Nanobody substitutions at a helical site on CyaY

This site on the iron-sulfur cluster assembly protein CyaY poses a mixed chemical problem. A helix presents small aliphatic and aromatic side chains among aspartates and histidines, and the neighbouring strand and loops add further charge. A binder has to cover the nonpolar surface without leaving buried polar groups unpaired.

Target sequence: MKDHEYHALTDAFFQYVEDTVDAGYPDIDCERAGGVLTLSFENKTKVIINKQEPLHQIWVATRENGFHFELQGESWIDNRFGHELKTLLSKACTTQAGEPVQFP

Starting nanobody (VHH) sequence: QLQLVESGGGLVQPGGSLRLSCEASGFDFRRYLMGWYRQAPGKQRELVAYILSTGGTSYADSVKGRFTISRDNAKNTVYLQMNSLRPEDTAIYYCAKITYSGGSGIADYWGKGTPVTVSS

The two are predicted to dock like this:
Amino acid sequence: MKDHEYHALTDAFFQYVEDTVDAGYPDIDCERAGGVLTLSFENKTKVIINKQEPLHQIWVATRENGFHFELQGESWIDNRFGHELKTLLSKACTTQAGEPVQFP
Amino acid sequence: QLQLVESGGGLVQPGGSLRLSCEASGFDFRRYLMGWYRQAPGKQRELVAYILSTGGTSYADSVKGRFTISRDNAKNTVYLQMNSLRPEDTAIYYCAKITYSGGSGIADYWGKGTPVTVSS
Repeated sequence: MKDHEYHALTDAFFQYVEDTVDAGYPDIDCERAGGVLTLSFENKTKVIINKQEPLHQIWVATRENGFHFELQGESWIDNRFGHELKTLLSKACTTQAGEPVQFP
Repeated sequence: QLQLVESGGGLVQPGGSLRLSCEASGFDFRRYLMGWYRQAPGKQRELVAYILSTGGTSYADSVKGRFTISRDNAKNTVYLQMNSLRPEDTAIYYCAKITYSGGSGIADYWGKGTPVTVSS
């Protein structure tokens, strides 16, 4: 994957997360700064999503763990635990929000 | 409803210039990443350039320094200024609304395309 393709894909993903949160989850604050997207929850915890351009990865830090997602075929898969990116985000955000949160 | 209409393509000599335009309607243009793709005969469609809603840009290495993407949010229009054109730039050029569709997929709507031929 070329760098400009990585950036297009990750910028589109960041926009998707922002739009999902803004449309459906007013209690979650979503803030983008450069290559970092921060979700802030009412219980003062965060989910931090950042680009890792040299590795063509997406890194996610939740309250409980850190994940390093890489593109495996058609899916973003965490190389530590094997989670799929949208599924992991949905699960982490549900836990930290205390209510169902889905990234469909 | 949702429409992307490309224009500005044509026949041009090597070293020449063209300016492509894409008018968008049926969605909130200012909120989305917009891009230009191209497809040469027998090739896969490839990303040429994209522009963020906030104006940041990125380019394929093959076009850096020659092509410039820009947008006018008031006119719902994205542009591709193509300078120093080469025969290998010959393709159908497509405007795209870029959104994440899961995995490696990022384009969910395409225009009909505008053909560009660079030939002596």

All structures and outcomes described here are computed predictions, plausible but untested by experiment. Numbering is sequential along each chain and follows no antibody scheme. Residues belong to the binder unless identified as the target's. Each round is compared with the current lead, initially the starting design.

Round 1. Leu33Val in CDR1 is combined with Leu52Tyr in CDR2. Both leucines rest against target Asp11, and Leu33 also meets target Gln15. Predicted binding is greatly reduced, and the pair is dropped. The variant has no reliable placement on the target. A bulky ring at 52 may crowd the helix, but the two effects cannot be separated.

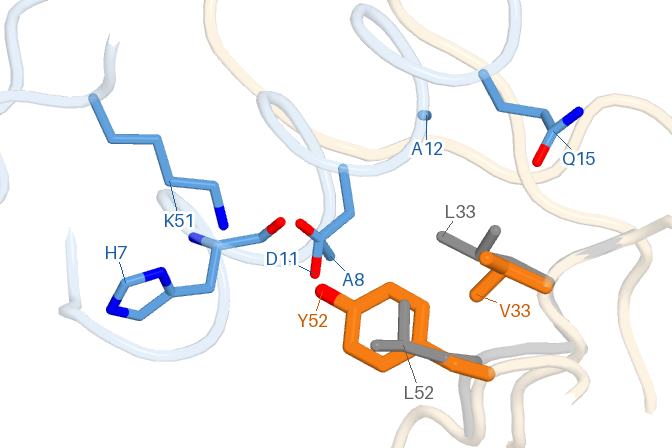
Leu52Tyr and Leu33Val are overlaid on the earlier pose near target Asp11 and Gln15, with old side chains gray, new ones orange and target residues blue. The close-ups each come from a single predicted structure, whose polar contacts are dashed; the text follows the consensus of the predictions, so the two can differ.

Round 2. Arg31Thr replaces a salt-bridge partner of target Asp19, and Tyr100Met replaces a CDR3 ring lying against target Leu9, Ala12, Phe13 and Tyr16. The modelled interaction gets much weaker, so the current lead stays. No dependable pose emerges. Threonine cannot supply the charge and methionine lacks the flat aromatic face, so either loss could be responsible.

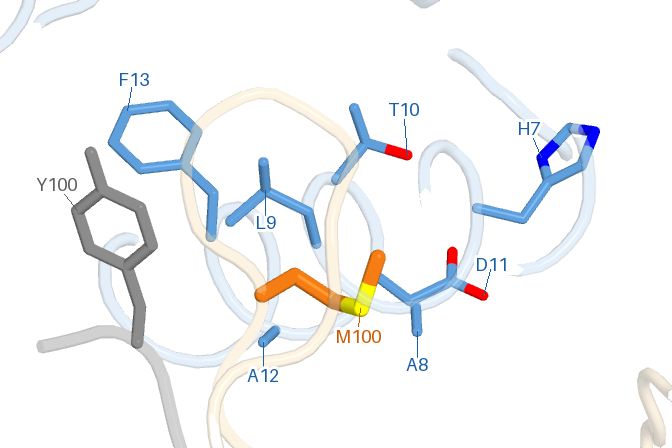
Tyr100Met is overlaid on the earlier pose beside target Leu9, Ala12 and Phe13.

Round 3. Tyr59Trp enlarges a CDR2 residue that only grazes target His4. The substitution is computed to be unfavorable and is discarded. The variant's pose is uncertain, and so marginal an original contact does not explain the result.

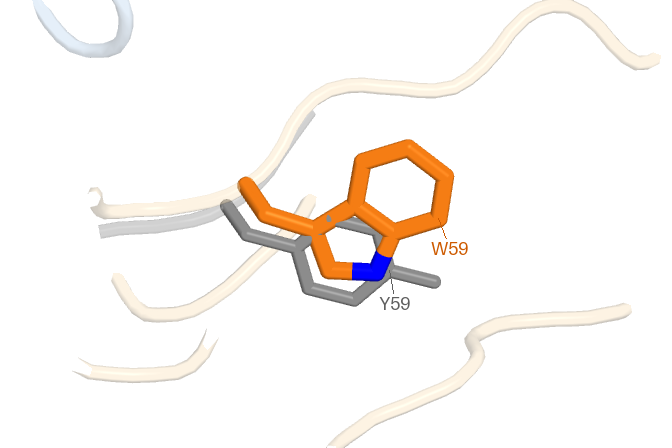
Tyr59Trp is shown with no target residue close enough to draw.

Round 4. Ser58Asp puts a carboxylate on another CDR2 residue that just reaches target His4. Predicted binding is improved, and the variant becomes the current lead. Asp58 now sits against that histidine, although Tyr50 loses its hydrogen bond to the backbone of target Ala8. A longer, acidic side chain plausibly suits the imidazole ring, which can donate hydrogen bonds and carry positive charge.

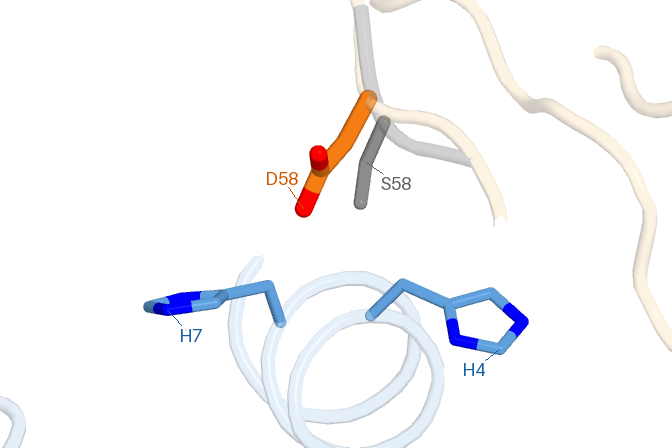
Ser58Asp is shown with target His4 and His7.

Round 5. Leu52Ala trims a side chain in contact with target Asp11, while Ser104His replaces a CDR3 serine hydrogen-bonded to target Glu74. Together they are predicted to destabilize the complex severely, and neither is retained here. With no trustworthy pose, the cause is unresolved. The loop, as arranged in this lead, may have difficulty accommodating a histidine.

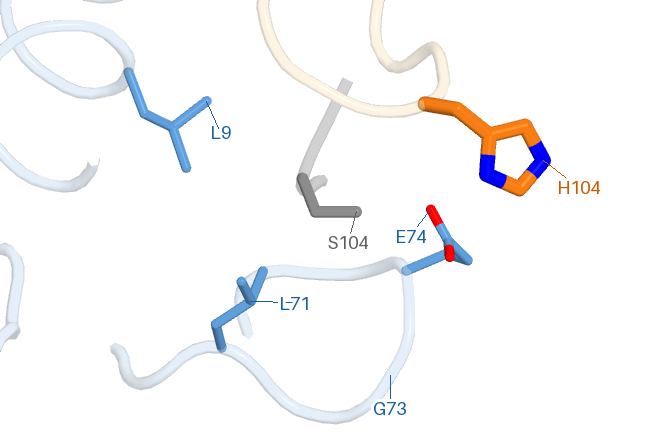
Ser104His is overlaid on the earlier pose near target Leu9, Leu71 and Glu74.

Round 6. Asp108Ile makes an acidic CDR3 residue hydrophobic at a position with no consistent target contact. The modelled interaction gets stronger, and Ile108 is carried forward. It makes no consistent contact either, but the pose shifts. Leu33 gains target Ala8, Ile98 gains target Ala12, and Tyr100 hydrogen-bonds to the backbone of target Leu9. In exchange, Leu33 leaves target Gln15, Asp58 leaves target His4, and Tyr50 loses its bond to the backbone of target His7. The benefit is probably indirect, arising from loop shape or from less negative charge near an acidic target.

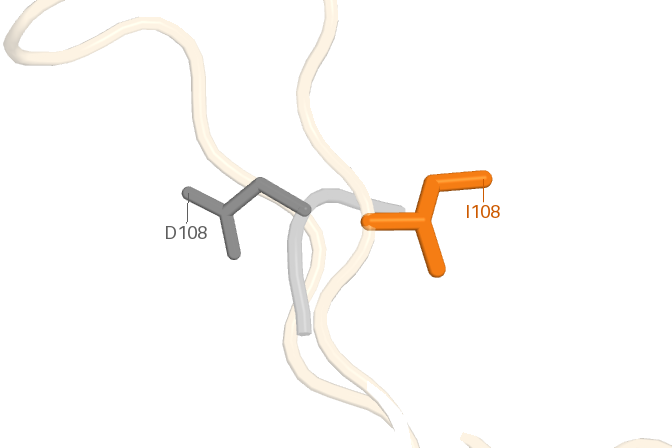
Asp108Ile is shown with the old binder laid onto the new pose and no target residue within drawing range.

Round 7. Tyr50Lys is paired with Gly103Asp. Tyr50, in CDR2, covers target His7 and Ala8 and hydrogen-bonds to target Asp11, while the Gly103 backbone bonds to target Lys86. The pair is computed to be highly unfavorable and is set aside. No reliable pose is found, even though each new charge appears to have an opposite partner. Charge pairing may be a poor replacement for ring packing or for glycine's compactness.

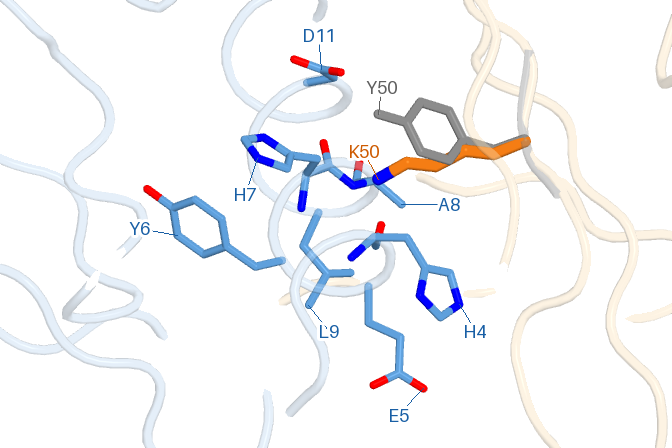
Tyr50Lys is overlaid on the earlier pose near target His7, Ala8 and Asp11.

Round 8. Tyr32Asp and Tyr100Val remove two rings. Tyr32 has no lasting target contact. Tyr100 lies against target Ala12, Phe13, Tyr16 and Trp76, and hydrogen-bonds to target Trp76, the target Leu9 backbone and, through its own backbone, target Lys86. Predicted binding is sharply reduced, leaving the current lead in place. Val100 contacts target Phe13, Tyr16 and Lys86 without those bonds, and Asp32 brushes target Gln15. New contacts appear, including a salt bridge from Glu46 to target Lys2, but Leu47 loses its backbone bond to target His4 and Ala60 its packing there. Valine is probably too short to fill in for tyrosine, although Asp32 may contribute.

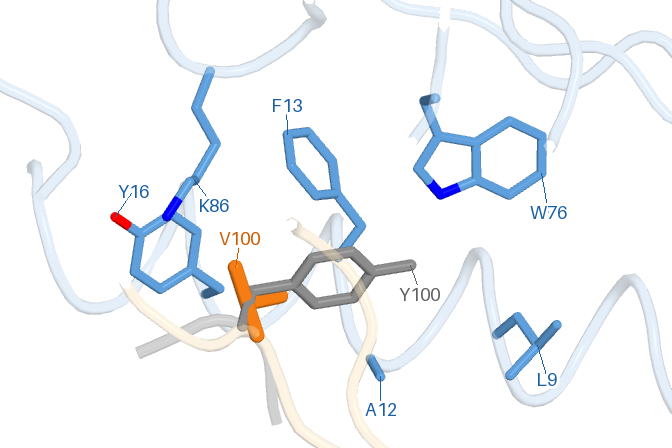
Tyr100Val is shown among target Phe13, Tyr16, Trp76 and Lys86.

Round 9. Ser104His is made alone, at a serine whose backbone now bonds to target Ser75. The modelled interaction gets weaker, and the serine stays. The His104 backbone bonds to target Lys86 instead, suggesting that the larger residue repositions this version of the loop.

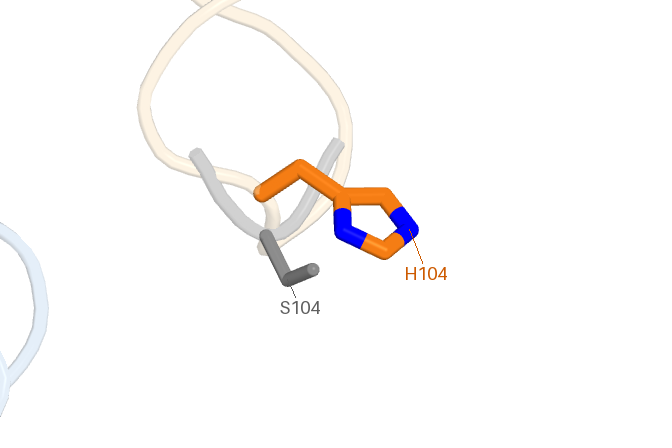
Ser104His is shown with no target residue near enough to include.

Round 10. Leu52Ala is combined with Gly103Pro. The leucine touches target Asp11, and the glycine backbone bonds to target Lys86. These substitutions are predicted to stabilize the complex, and both enter the current lead. Neither new residue keeps a steady target contact, but the Gly102 backbone takes over the bond to target Lys86. Asp58 returns to target His4, and Tyr100 gains packing against target Leu9. Proline may restrict the glycine-rich loop to a useful shape, though its contribution is not isolated from that of Ala52.

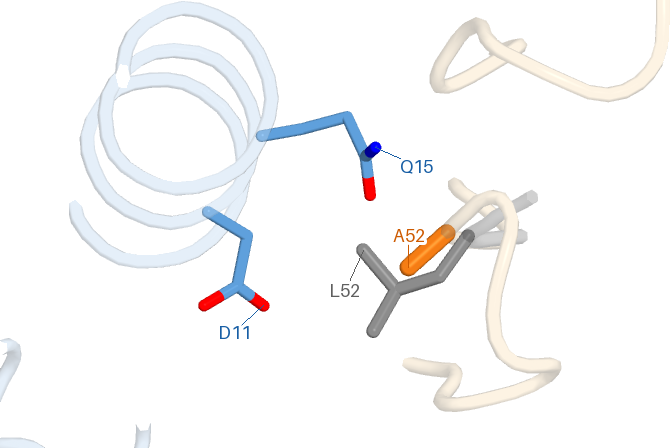
Leu52Ala is shown beside target Asp11 and Gln15.

Round 11. Tyr50Asp and Ser104Asp introduce two carboxylates. Tyr50 lies across target His7, Ala8 and Asp11, hydrogen-bonding to the last, while Ser104 skims target Glu74 and Ser75. The combination is computed to be strongly unfavorable and is not kept. The binder cannot be placed with confidence. Both new charges would lie near target acids, so repulsion may compound the loss of the ring.

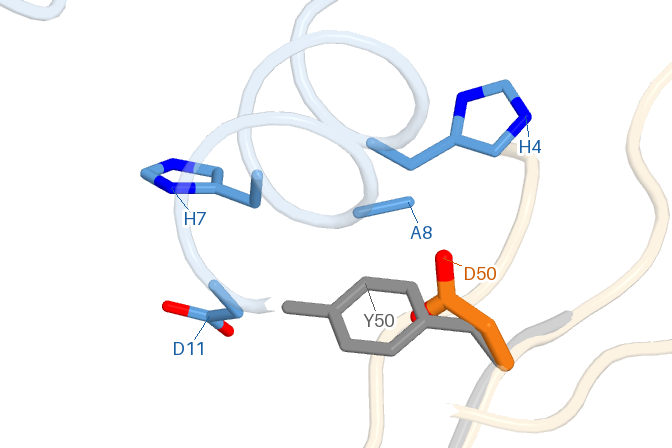
Tyr50Asp is overlaid on the earlier pose with target His4, His7, Ala8 and Asp11.

Round 12. Gly105Trp adds an indole to a CDR3 position in faint contact with target Glu74, Ser75 and Lys86. Predicted binding is reduced by a wide margin, and glycine is retained. No well-defined pose results. There may be too little room for the ring, or the loop may need backbone angles that glycine adopts more easily.

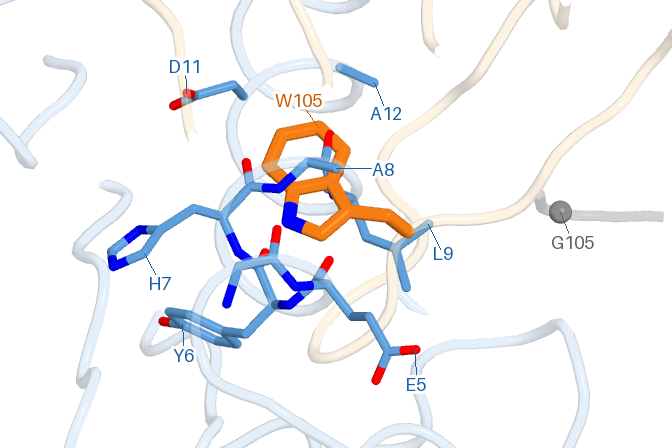
Gly105Trp is overlaid on the earlier pose near target Glu5, Ala8 and Leu9.

Round 13. Tyr50Ile alone replaces the ring that covers target His7, Ala8 and Asp11 and bonds to that aspartate. The modelled interaction gets far weaker, so Tyr50 remains. The variant lacks a reliable pose. Hydrophobicity alone appears insufficient here, probably because isoleucine offers neither a flat face for the helix nor a hydroxyl for the carboxylate.

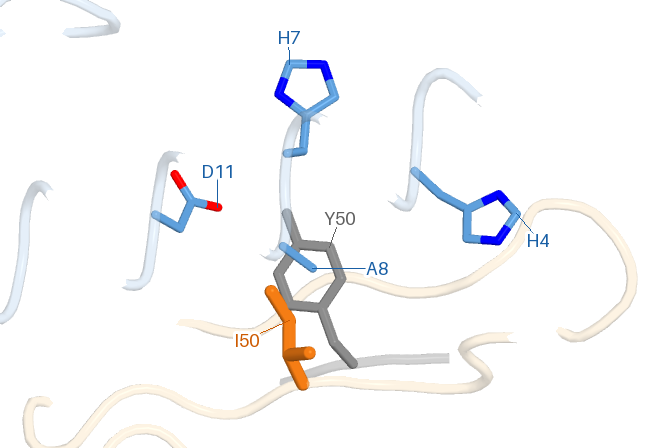
Tyr50Ile is shown with target His4, His7, Ala8 and Asp11.

Round 14. Ser101Gly and Ile106Val shorten two CDR3 residues. Ser101 lightly touches target Tyr16 and Pro104. Ile106 rests on target Leu9 and Glu74 and shares a backbone-to-backbone hydrogen bond with the latter. The pair is predicted to destabilize the complex and is dropped. Val106 keeps those contacts, and Gly101 remains peripheral. Ser104 gains backbone bonding to target Ser75 and Tyr100 meets target Lys86, but Leu33 and Ile98 lose target Ala12, and Tyr100 loses its bond to the target Leu9 backbone. Either substitution may loosen the fit against the helix.

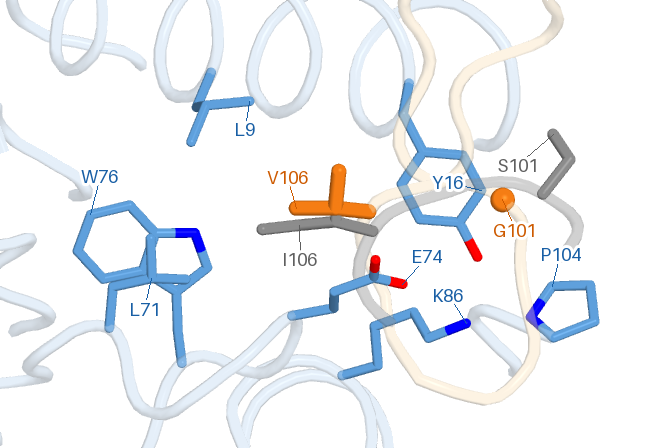
Ile106Val and Ser101Gly are shown with target Leu9, Tyr16, Glu74 and Pro104.

Round 15. Tyr50Lys is combined with Ile98Thr. Tyr50 spans target His7, Ala8 and Asp11, with its hydrogen bond to the aspartate, and Ile98 in CDR3 covers target Ala12. A large reduction in predicted binding follows, and the current lead stands. No credible pose is obtained. The result matches every other replacement of Tyr50, so any added cost of the more polar Thr98 is unknown.

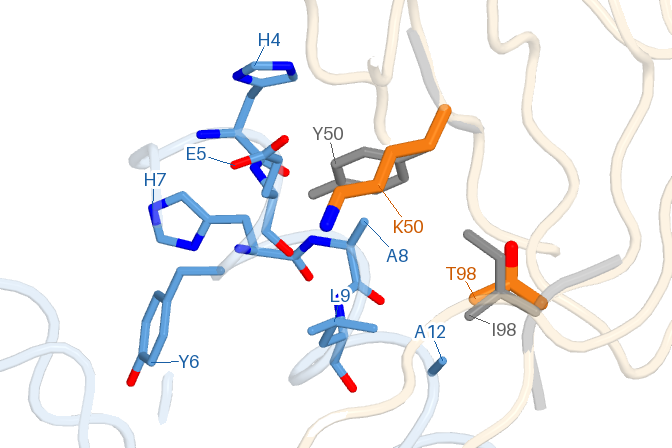
Tyr50Lys and Ile98Thr are overlaid on the earlier pose near target His7, Ala8 and Ala12.

Round 16. Leu33Val is paired with Ser104His. Leu33 contacts target Ala8, Asp11 and Ala12, while Ser104 only grazes target Glu74 and Ser75. The pair is computed to be favorable, and both are adopted. Val33 keeps target Asp11 and Ala12, and the His104 backbone bonds to target Ser75. Tyr100 gives up target Leu9 and Ala12, settles against target Lys86, and hydrogen-bonds to target Glu84 and the target Trp76 backbone. Since Ser104His alone is unfavorable in round 9, its effect probably depends on Val33 or on the intervening Ala52 and Pro103.

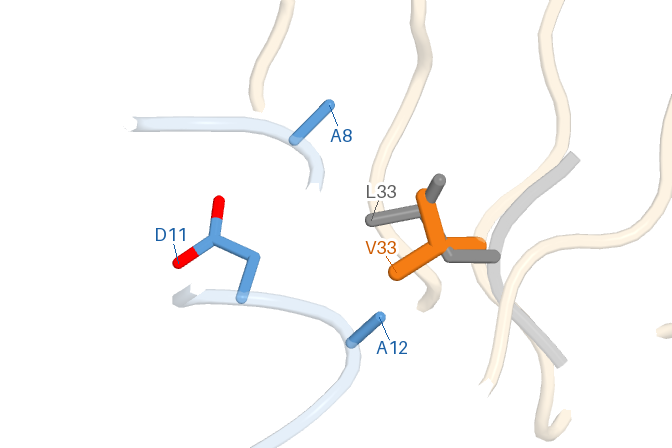
Leu33Val is shown with target Ala8, Asp11 and Ala12.

The best design overall is that of round 16, carrying Leu33Val, Leu52Ala, Ser58Asp, Gly103Pro, Ser104His and Asp108Ile. Its predicted binding is greatly improved over the start, and its interface is modelled with confidence.

Final sequence: QLQLVESGGGLVQPGGSLRLSCEASGFDFRRYVMGWYRQAPGKQRELVAYIASTGGTDYADSVKGRFTISRDNAKNTVYLQMNSLRPEDTAIYYCAKITYSGPHGIAIYWGKGTPVTVSS

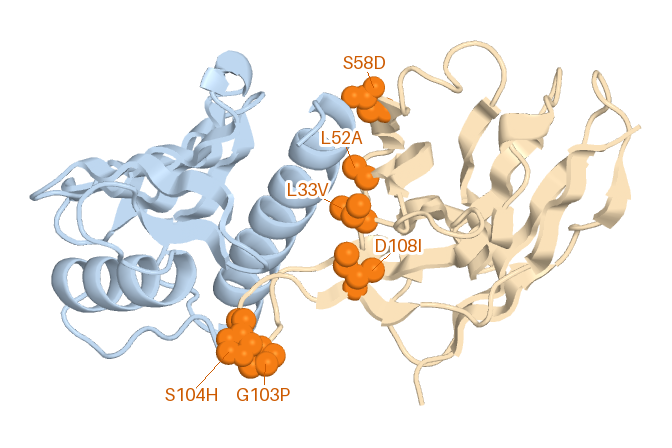
The whole final complex is shown with the target pale blue, the binder pale orange and the side chains that differ from the start as orange spheres.

The predictions favor an interface built on two tyrosines, each combining ring packing with hydrogen bonding. Tyr50 covers target His7 and Ala8 and bonds to target Asp11. Tyr100 lies among target Phe13, Tyr16, Trp76 and Lys86 and bonds to target Glu84. The evidence is firmer for Tyr50, because Tyr100 is only replaced alongside another residue.

Around them, the favored design places aliphatic side chains on nonpolar patches, with Val33 and Ile98 on target Ala12 and Ile106 on target Leu9 and Leu71. Its charges have specific partners: Arg31 pairs with target Asp19, and Asp58 meets target His4 and His7. Framework residues Leu47 and Ala60 also hold target His4, while the CDR3 backbone bonds to target Glu74, Ser75 and Lys86. Hydrophobic Ile108 is preferred to aspartate even without direct contact.

The predictions argue against removing either tyrosine or placing tryptophan at 59 or 105. Less certainly, since these changes come in pairs, they disfavor acids at 103 or 104, a large ring at 52, and shortening 101 and 106 together. Val33, Ala52 and His104 each occur in both favorable and unfavorable variants, so such substitutions are best judged together with the residues that accompany them.